User: The target is the medium/long-chain acyl-CoA thioesterase YigI from Acidobacteriota.

Target sequence: MIEEKTIEREISEAQKKRAADSMRKNPFAKLIGMKLIDLKPAEATVQIEMRDELRQPHGILHGGVTATLIDTAMAYAVITCLTEAEKASTVDLTVHYLRPHSEGAFSCTAKIVRAGKRILTVSADVFNEQGKLFATAISTYMKL

Starting minibinder: GIIEALINSNPEEAEKIVRKVTGGNFEKTKALVKAFFDRLEEVAGDDDSDADIALILKILDLVLEAKVKKFIAENDDFTEEQVKELNQQ

Predicted structure:
């Protein structure tokens, strides 16, 4: 039996810490207030707390901030599927906003749908603290 | 077969095929798209360097559309109109 490289790896606590530190040091993530709260093979969860600077003019979370949260979570999920030499960039991001967000914390969980040689397909969902779905998204990444 | 037709289609043709076969049902759309990607891997392994990106993007958009329709149908605290308004922001 030829063992394909079956990735049954868990992400170590050290790897999770390194990823969280990377996000903490990212100026854009700091500006927006994003935190990496979970990292698994092919999966990442990023959280943000509402604050007034993130509101659109009518008081709900700005859709651009939601998209930023999603894109960030997707990037971390993609990284778990890349070798150290590989880089990837976002080709597109499609977001559907399902509920308005006004208060509290929001978490985005991104999951790799498919990882090919050049193309990775990623999905993501945004939930509030009660587990209600607020946005859903899909994206394609291209390896460089 | 249907999968071969999808692989050889353009985004407009793919949309018609997917909607006709699945009726916009999320589980059927997801299964069809999995079969599409499985067939691509069958032909080239995980080598997707010749993949038609526009076709892939359209097929993925159709999965997302079906997912949204399912969520709206399964949740009674919003309507299609409210969702459309949020997506116009």
């Amino acid at each position: 039996m030829i063992e394909e490289k079956t990735i049954e790896r868990e992400i170590s606590e050290a790897q999770k810490k390194r990823a969280a530190d990377s996000m903490r040091k990212n100026p854009f993530a700091k500006l927006i207030g994003m935190k990496l709260i979970d990292l698994k093979p092919a999966e990442a969860t990023v959280q943000i707390e509402m604050r007034d600077e993130l509101r659109q003019p009518h008081g709900i979370l700005h859709g651009g901030v939601t998209a930023t949260l999603i894109d960030t979570a997707m990037a971390y999920a993609v990284i778990t599927c890349l070798t150290e030499a590989e880089k990837a960039s976002t080709v597109d991001l499609t977001v559907h906003y399902l509920r308005p967000h006004s208060e509290g914390a929001f978490s985005c969980t991104a999951k790799i749908v498919r990882a090919g040689k050049r193309i990775l397909t990623v999905s993501a969902d945004v939930f509030n603290e009660q587990g209600k779905l607020f946005a859903t998204a899909i994206s394609t990444y291209m390896k460089l | 077969g249907i999968i071969e037709a999808l692989i050889n289609s353009n985004p407009e043709e793919a949309e018609k095929i997917v909607r006709k076969v699945t009726g916009g049902n999320f589980e059927k759309t997801k299964a069809l798209v999995k079969a599409f990607f499985d067939r691509l891997e069958e032909v080239a392994g995980d080598d997707d360097s010749d993949a038609d990106i526009a076709l892939i993007l359209k097929i993925l958009d159709l999965v997302l559309e079906a997912k949204v329709k399912k969520f709206i149908a399964e949740n009674d605290d919003f309507t299609e109109e409210q969702v459309k308004e949020l997506n116009q922001q």

Expert: All structures and binding effects here are computed, not measured.

User: The first candidate carries K34L, in binder helix 3, where the lysine has no steady target contact. Real talk, is that bad news for binding?

Expert: No, the predicted news is neutral. Leucine makes no lasting contact either, which may explain why. The reference, meaning the best design so far, remains the starting sequence.

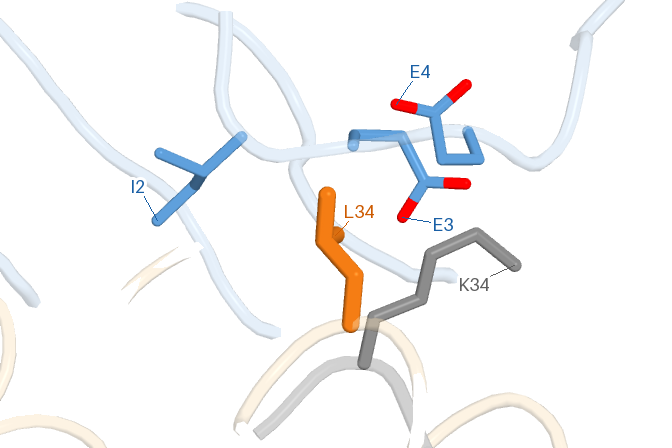
K34L with target I2, E3 and E4, showing the old side chain in gray, the new in orange and target residues in blue. These views use one predicted model apiece and draw its polar contacts as dashes; the text counts only contacts that most of the models share.

User: Binder I53, in helix 4, rests on target I119 and M142, and V83, in helix 5, on target L98. Would I53V with V83M help or hurt?

Expert: Neither, really, in the prediction. The binder shifts, V53 only grazes target I119, and M83 has no steady partner. New helix 3 contacts with target V113 and R114 may compensate.

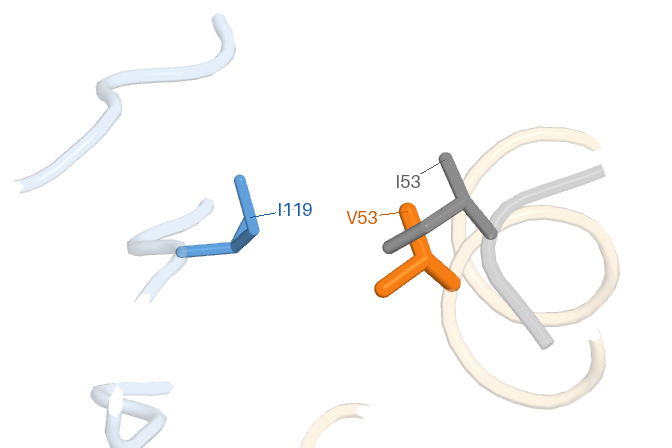
I53V beside target I119, with the old binder laid onto the new pose.

User: V68, in helix 4, sits against target H96 and L98. How does V68Y stack up against the reference?

Expert: Roughly level in predicted binding, so valine stays. Tyrosine touches the same residues, suggesting that a ring fits but adds little.

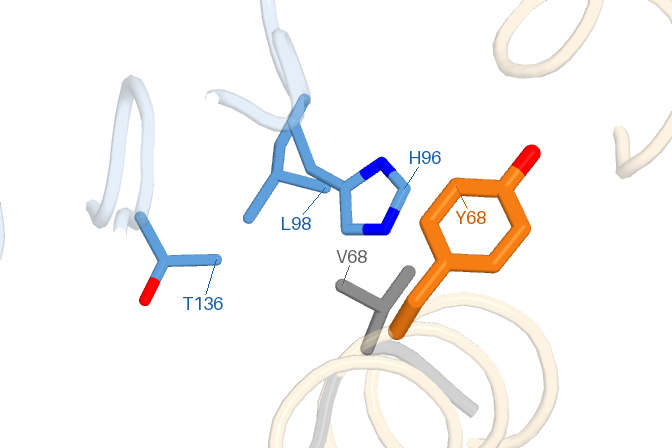
V68Y with target H96, L98 and T136.

User: K67, in helix 4, forms a salt bridge with target D125 and a hydrogen bond with target T136. Is K67L worth pursuing?

Expert: No, it is expected to bind worse, and it cannot be placed reliably on the target. Leucine can form neither polar interaction, which probably explains the loss.

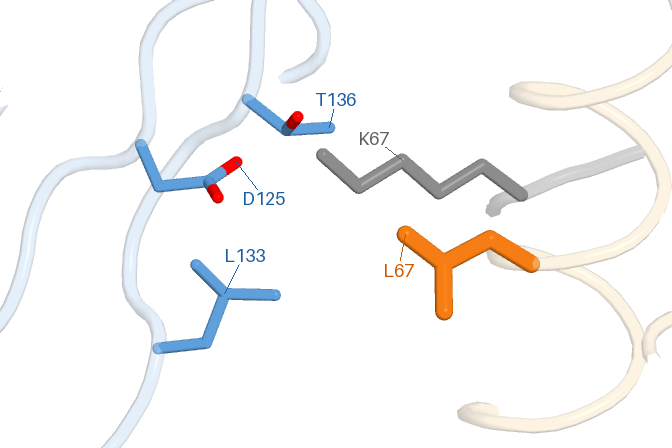
K67L with target D125, L133 and T136.

User: Binder loop residue D47 brushes target K117, while L60, in helix 4, lies against target T121 and I138. Would D47N with L60I hurt how the binder sticks?

Expert: Yes, it's predicted to hurt. No dependable bound arrangement emerges, and neither replacement can be blamed separately.

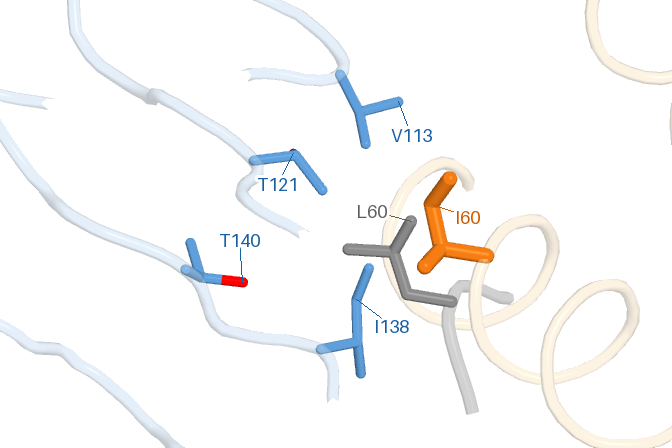
L60I with target V113, T121, I138 and T140.

User: Binder loop residue D48 forms a salt bridge with target R114, touches target G116, R118 and I119, and hydrogen-bonds to the backbone of R118 and I119. Is D48F deleterious?

Expert: Yes, deleterious to modelled binding, with the placement uncertain. Phenylalanine is bulky and uncharged and cannot make those hydrogen bonds, so it likely suits this basic patch poorly.

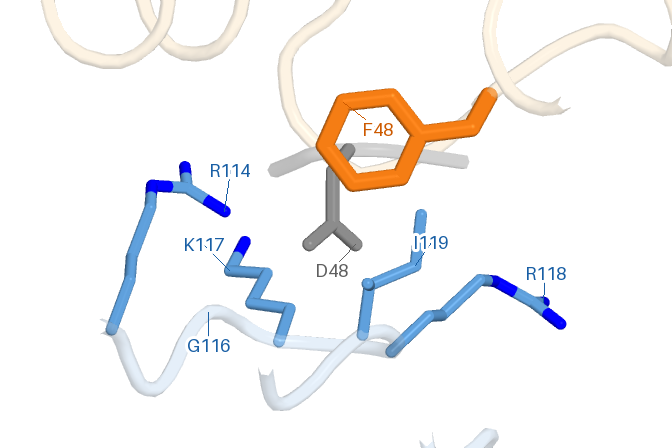
D48F laid onto the reference pose, with target R114, G116, K117, R118 and I119.

User: Another candidate pairs L60I, at the contact with target T121 and I138, with N75R, where a binder loop hydrogen-bonds to target R99. Is that bad news?

Expert: Yes, predicted binding suffers, and the new contacts are unclear. Arginine might repel target R99. L60I now appears in both weaker pairs, casting suspicion on isoleucine's branching near the backbone, but it is not isolated.

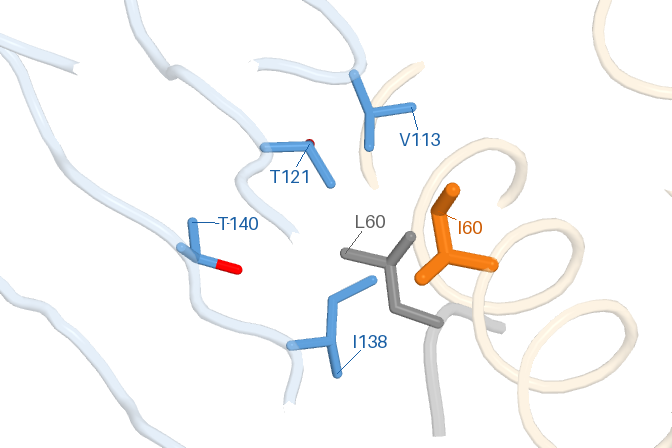
L60I amid target V113, T121, I138 and T140.

User: Binder loop residue F78 leans on target R99. Would F78Y help or hurt the interaction?

Expert: Neither, as computed, so the reference stands. Tyrosine keeps target R99 and also reaches P100, but the added hydroxyl seems to offer little.

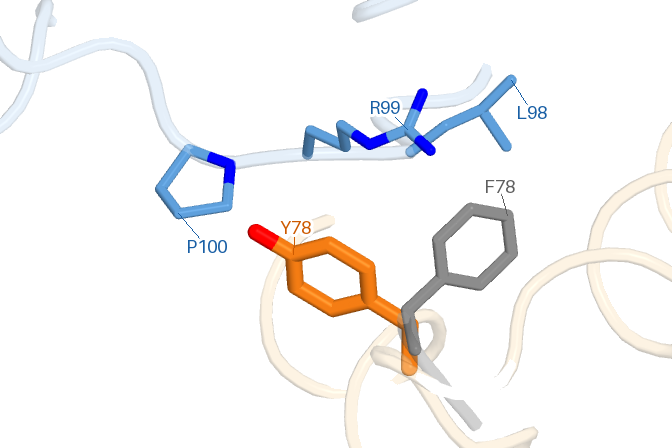
F78Y with target L98, R99 and P100.

User: D48Y with K67Q alters both the aspartate holding the target's R114 to I119 stretch and the lysine bonded to target D125 and T136. How does this candidate compare with the reference?

Expert: Behind it in predicted binding, with no trustworthy placement. Both replacements remove a charge used in a salt bridge, so either or both could be responsible.

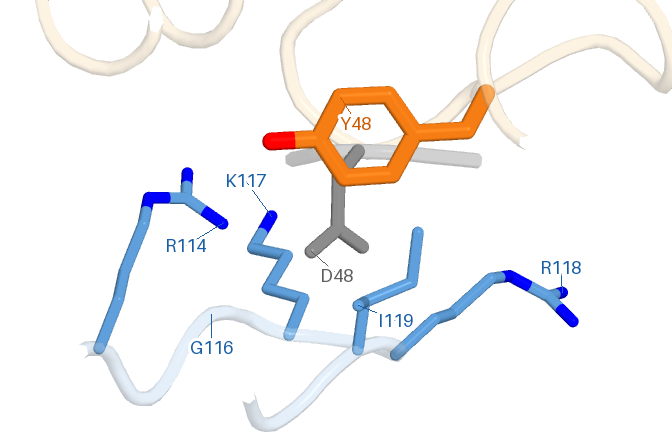
D48Y laid onto the reference pose, with target R114, G116, K117, R118 and I119.

User: V33, in helix 3, makes no consistent contact with the target. Is V33Y worth pursuing?

Expert: Yes, it is predicted to bind better and becomes the reference. Tyrosine reaches target V113 and T121 and hydrogen-bonds to T121, so its length and hydroxyl probably bridge a gap that valine cannot. The binder also shifts, and its D48 loses the salt bridge to target R114.

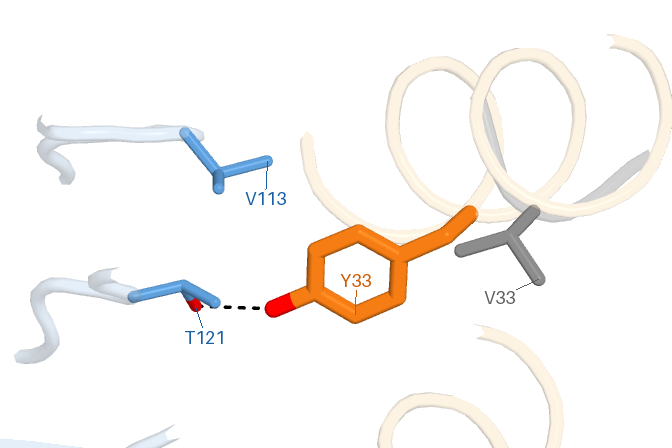
V33Y with target V113 and T121.

User: F71, in helix 4, now touches target L98, R99 and L133. Is F71I deleterious?

Expert: No, it is computed to be neutral and is not kept at this step. Isoleucine contacts target L98, L133 and T136, suggesting that this patch needs no aromatic ring.

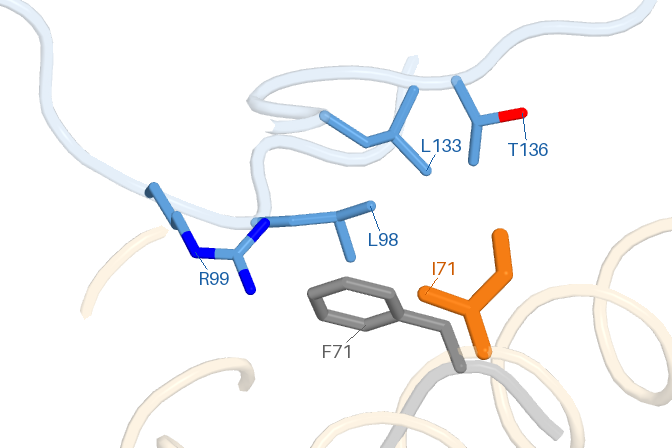
F71I with target L98, R99, L133 and T136.

User: N87, in helix 5, lies against target H96 and Y97 and hydrogen-bonds to the latter's backbone. Real talk, is N87D bad news?

Expert: Yes, predicted binding suffers badly, and no reliable complex emerges. Asparagine's amide can donate a hydrogen bond, whereas aspartate cannot, and may instead press a negative charge against a backbone carbonyl.

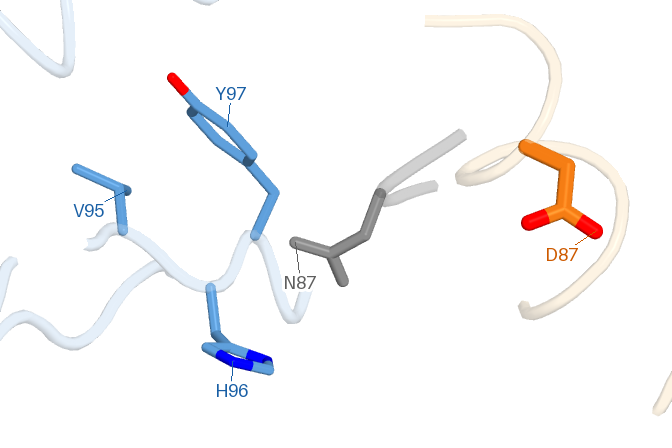
N87D laid onto the reference pose, with target V95, H96 and Y97.

User: Binder D48 now rests against target R118 in a salt bridge. Would D48I help or hurt?

Expert: Hurt, according to the prediction, which leaves the placement unresolved. As with phenylalanine and tyrosine, losing the negative charge beside the target's arginines is a plausible cause.

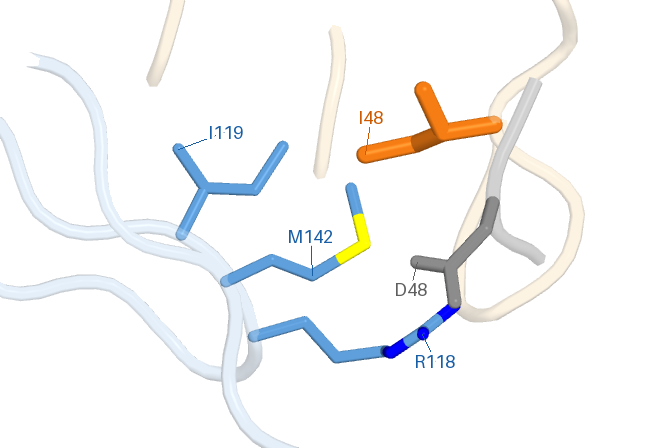
D48I with target R118, I119 and M142.

User: L86, in helix 5, nestles against target Y97, L98, R99 and P100. How does L86V stack up?

Expert: Far behind the reference in predicted binding. Its contacts cannot be read with confidence, but valine is probably too short to fill that space, and it favors helices less.

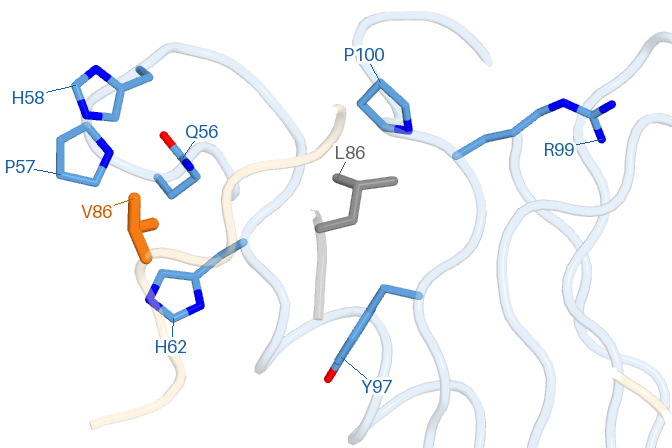
L86V laid onto the reference pose, with target residues including Y97, R99 and P100.

User: Binder F78 currently touches target L98 and R99. Is F78I worth pursuing?

Expert: Yes, it is predicted to bind far better and becomes the reference. Isoleucine touches only target R99, while binder V83 gains contact with target L98 and binder V63 with target I138. Removing the ring, which tyrosine retains, may let neighbors settle, though the contacts don't fully explain so large a gain.

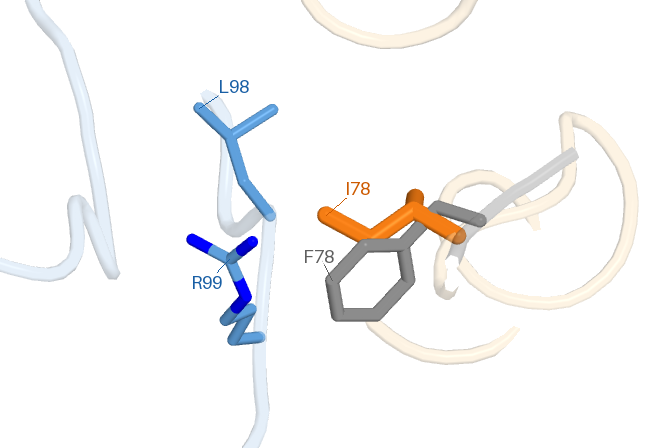
F78I with target L98 and R99.

User: In helix 4, L60 meets target T121 and I138, and F71 meets target L98 and L133. Would L60A with F71I hurt how the binder sticks?

Expert: No, it is expected to help, actually, and both replacements join the reference. A60 only skims target I138, while I71 keeps the phenylalanine's partners. Binder E41 and D48 gain salt bridges with target R114 and R118, respectively. Smaller side chains may let the helix seat differently. F71I alone is neutral on an earlier reference, but L60A is never isolated, so the credit goes to the pair.

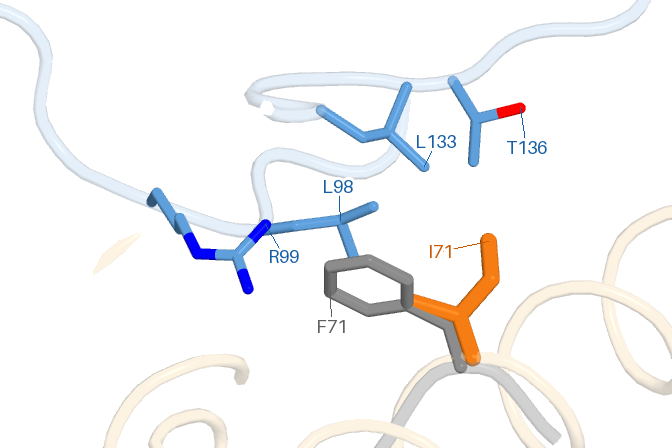
F71I with target L98, R99, L133 and T136.

User: F37, in helix 3, presses against target R114 and I119. Is F37L deleterious?

Expert: No, it is predicted to be advantageous and is kept. Leucine retains those partners and adds a backbone hydrogen bond with target R114, while binder E41 gains hydrogen bonds to the backbone of target R118 and I119. The smaller side chain may allow a closer approach.

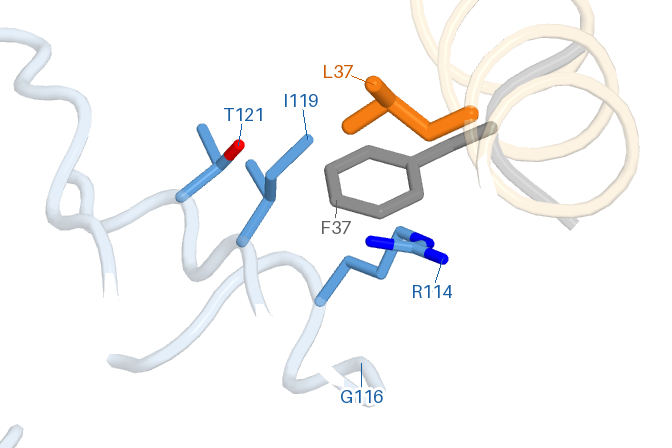
F37L with target R114, G116, I119 and T121.

User: Which candidate is best overall?

Expert: The one carrying V33Y, F37L, L60A, F71I and F78I. It is predicted to bind far better than the start, with a confidently modelled interface.

Final sequence: GIIEALINSNPEEAEKIVRKVTGGNFEKTKALYKAFLDRLEEVAGDDDSDADIALILKIADLVLEAKVKKIIAENDDITEEQVKELNQQ

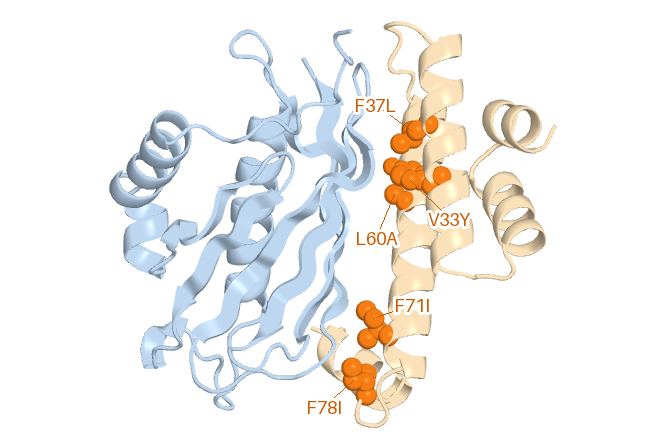
The final complex, with the target pale blue, the binder pale orange and side chains that differ from the start as orange spheres.

User: What does this target want from a binder?

Expert: The predictions favor nonpolar packing across its strands, flanked by polar anchors. Binder L57 and L64 lie on the strands, though neither is varied. Position 33 benefits from a long side chain that hydrogen-bonds to target T121. The favored anchors are an acidic residue at binder 48 near target R118, a basic one at 67 facing target D125, and an amide at 87 for the backbone of target Y97, with a full-length leucine beside it at 86.

Medium aliphatic side chains are favored over rings at binder 37 and especially 78, and alanine at 60 does well together with isoleucine at 71. The predictions argue against hydrophobic replacements at 48 or 67, tentatively against isoleucine at 60, and most strongly against valine at 86 or aspartate at 87.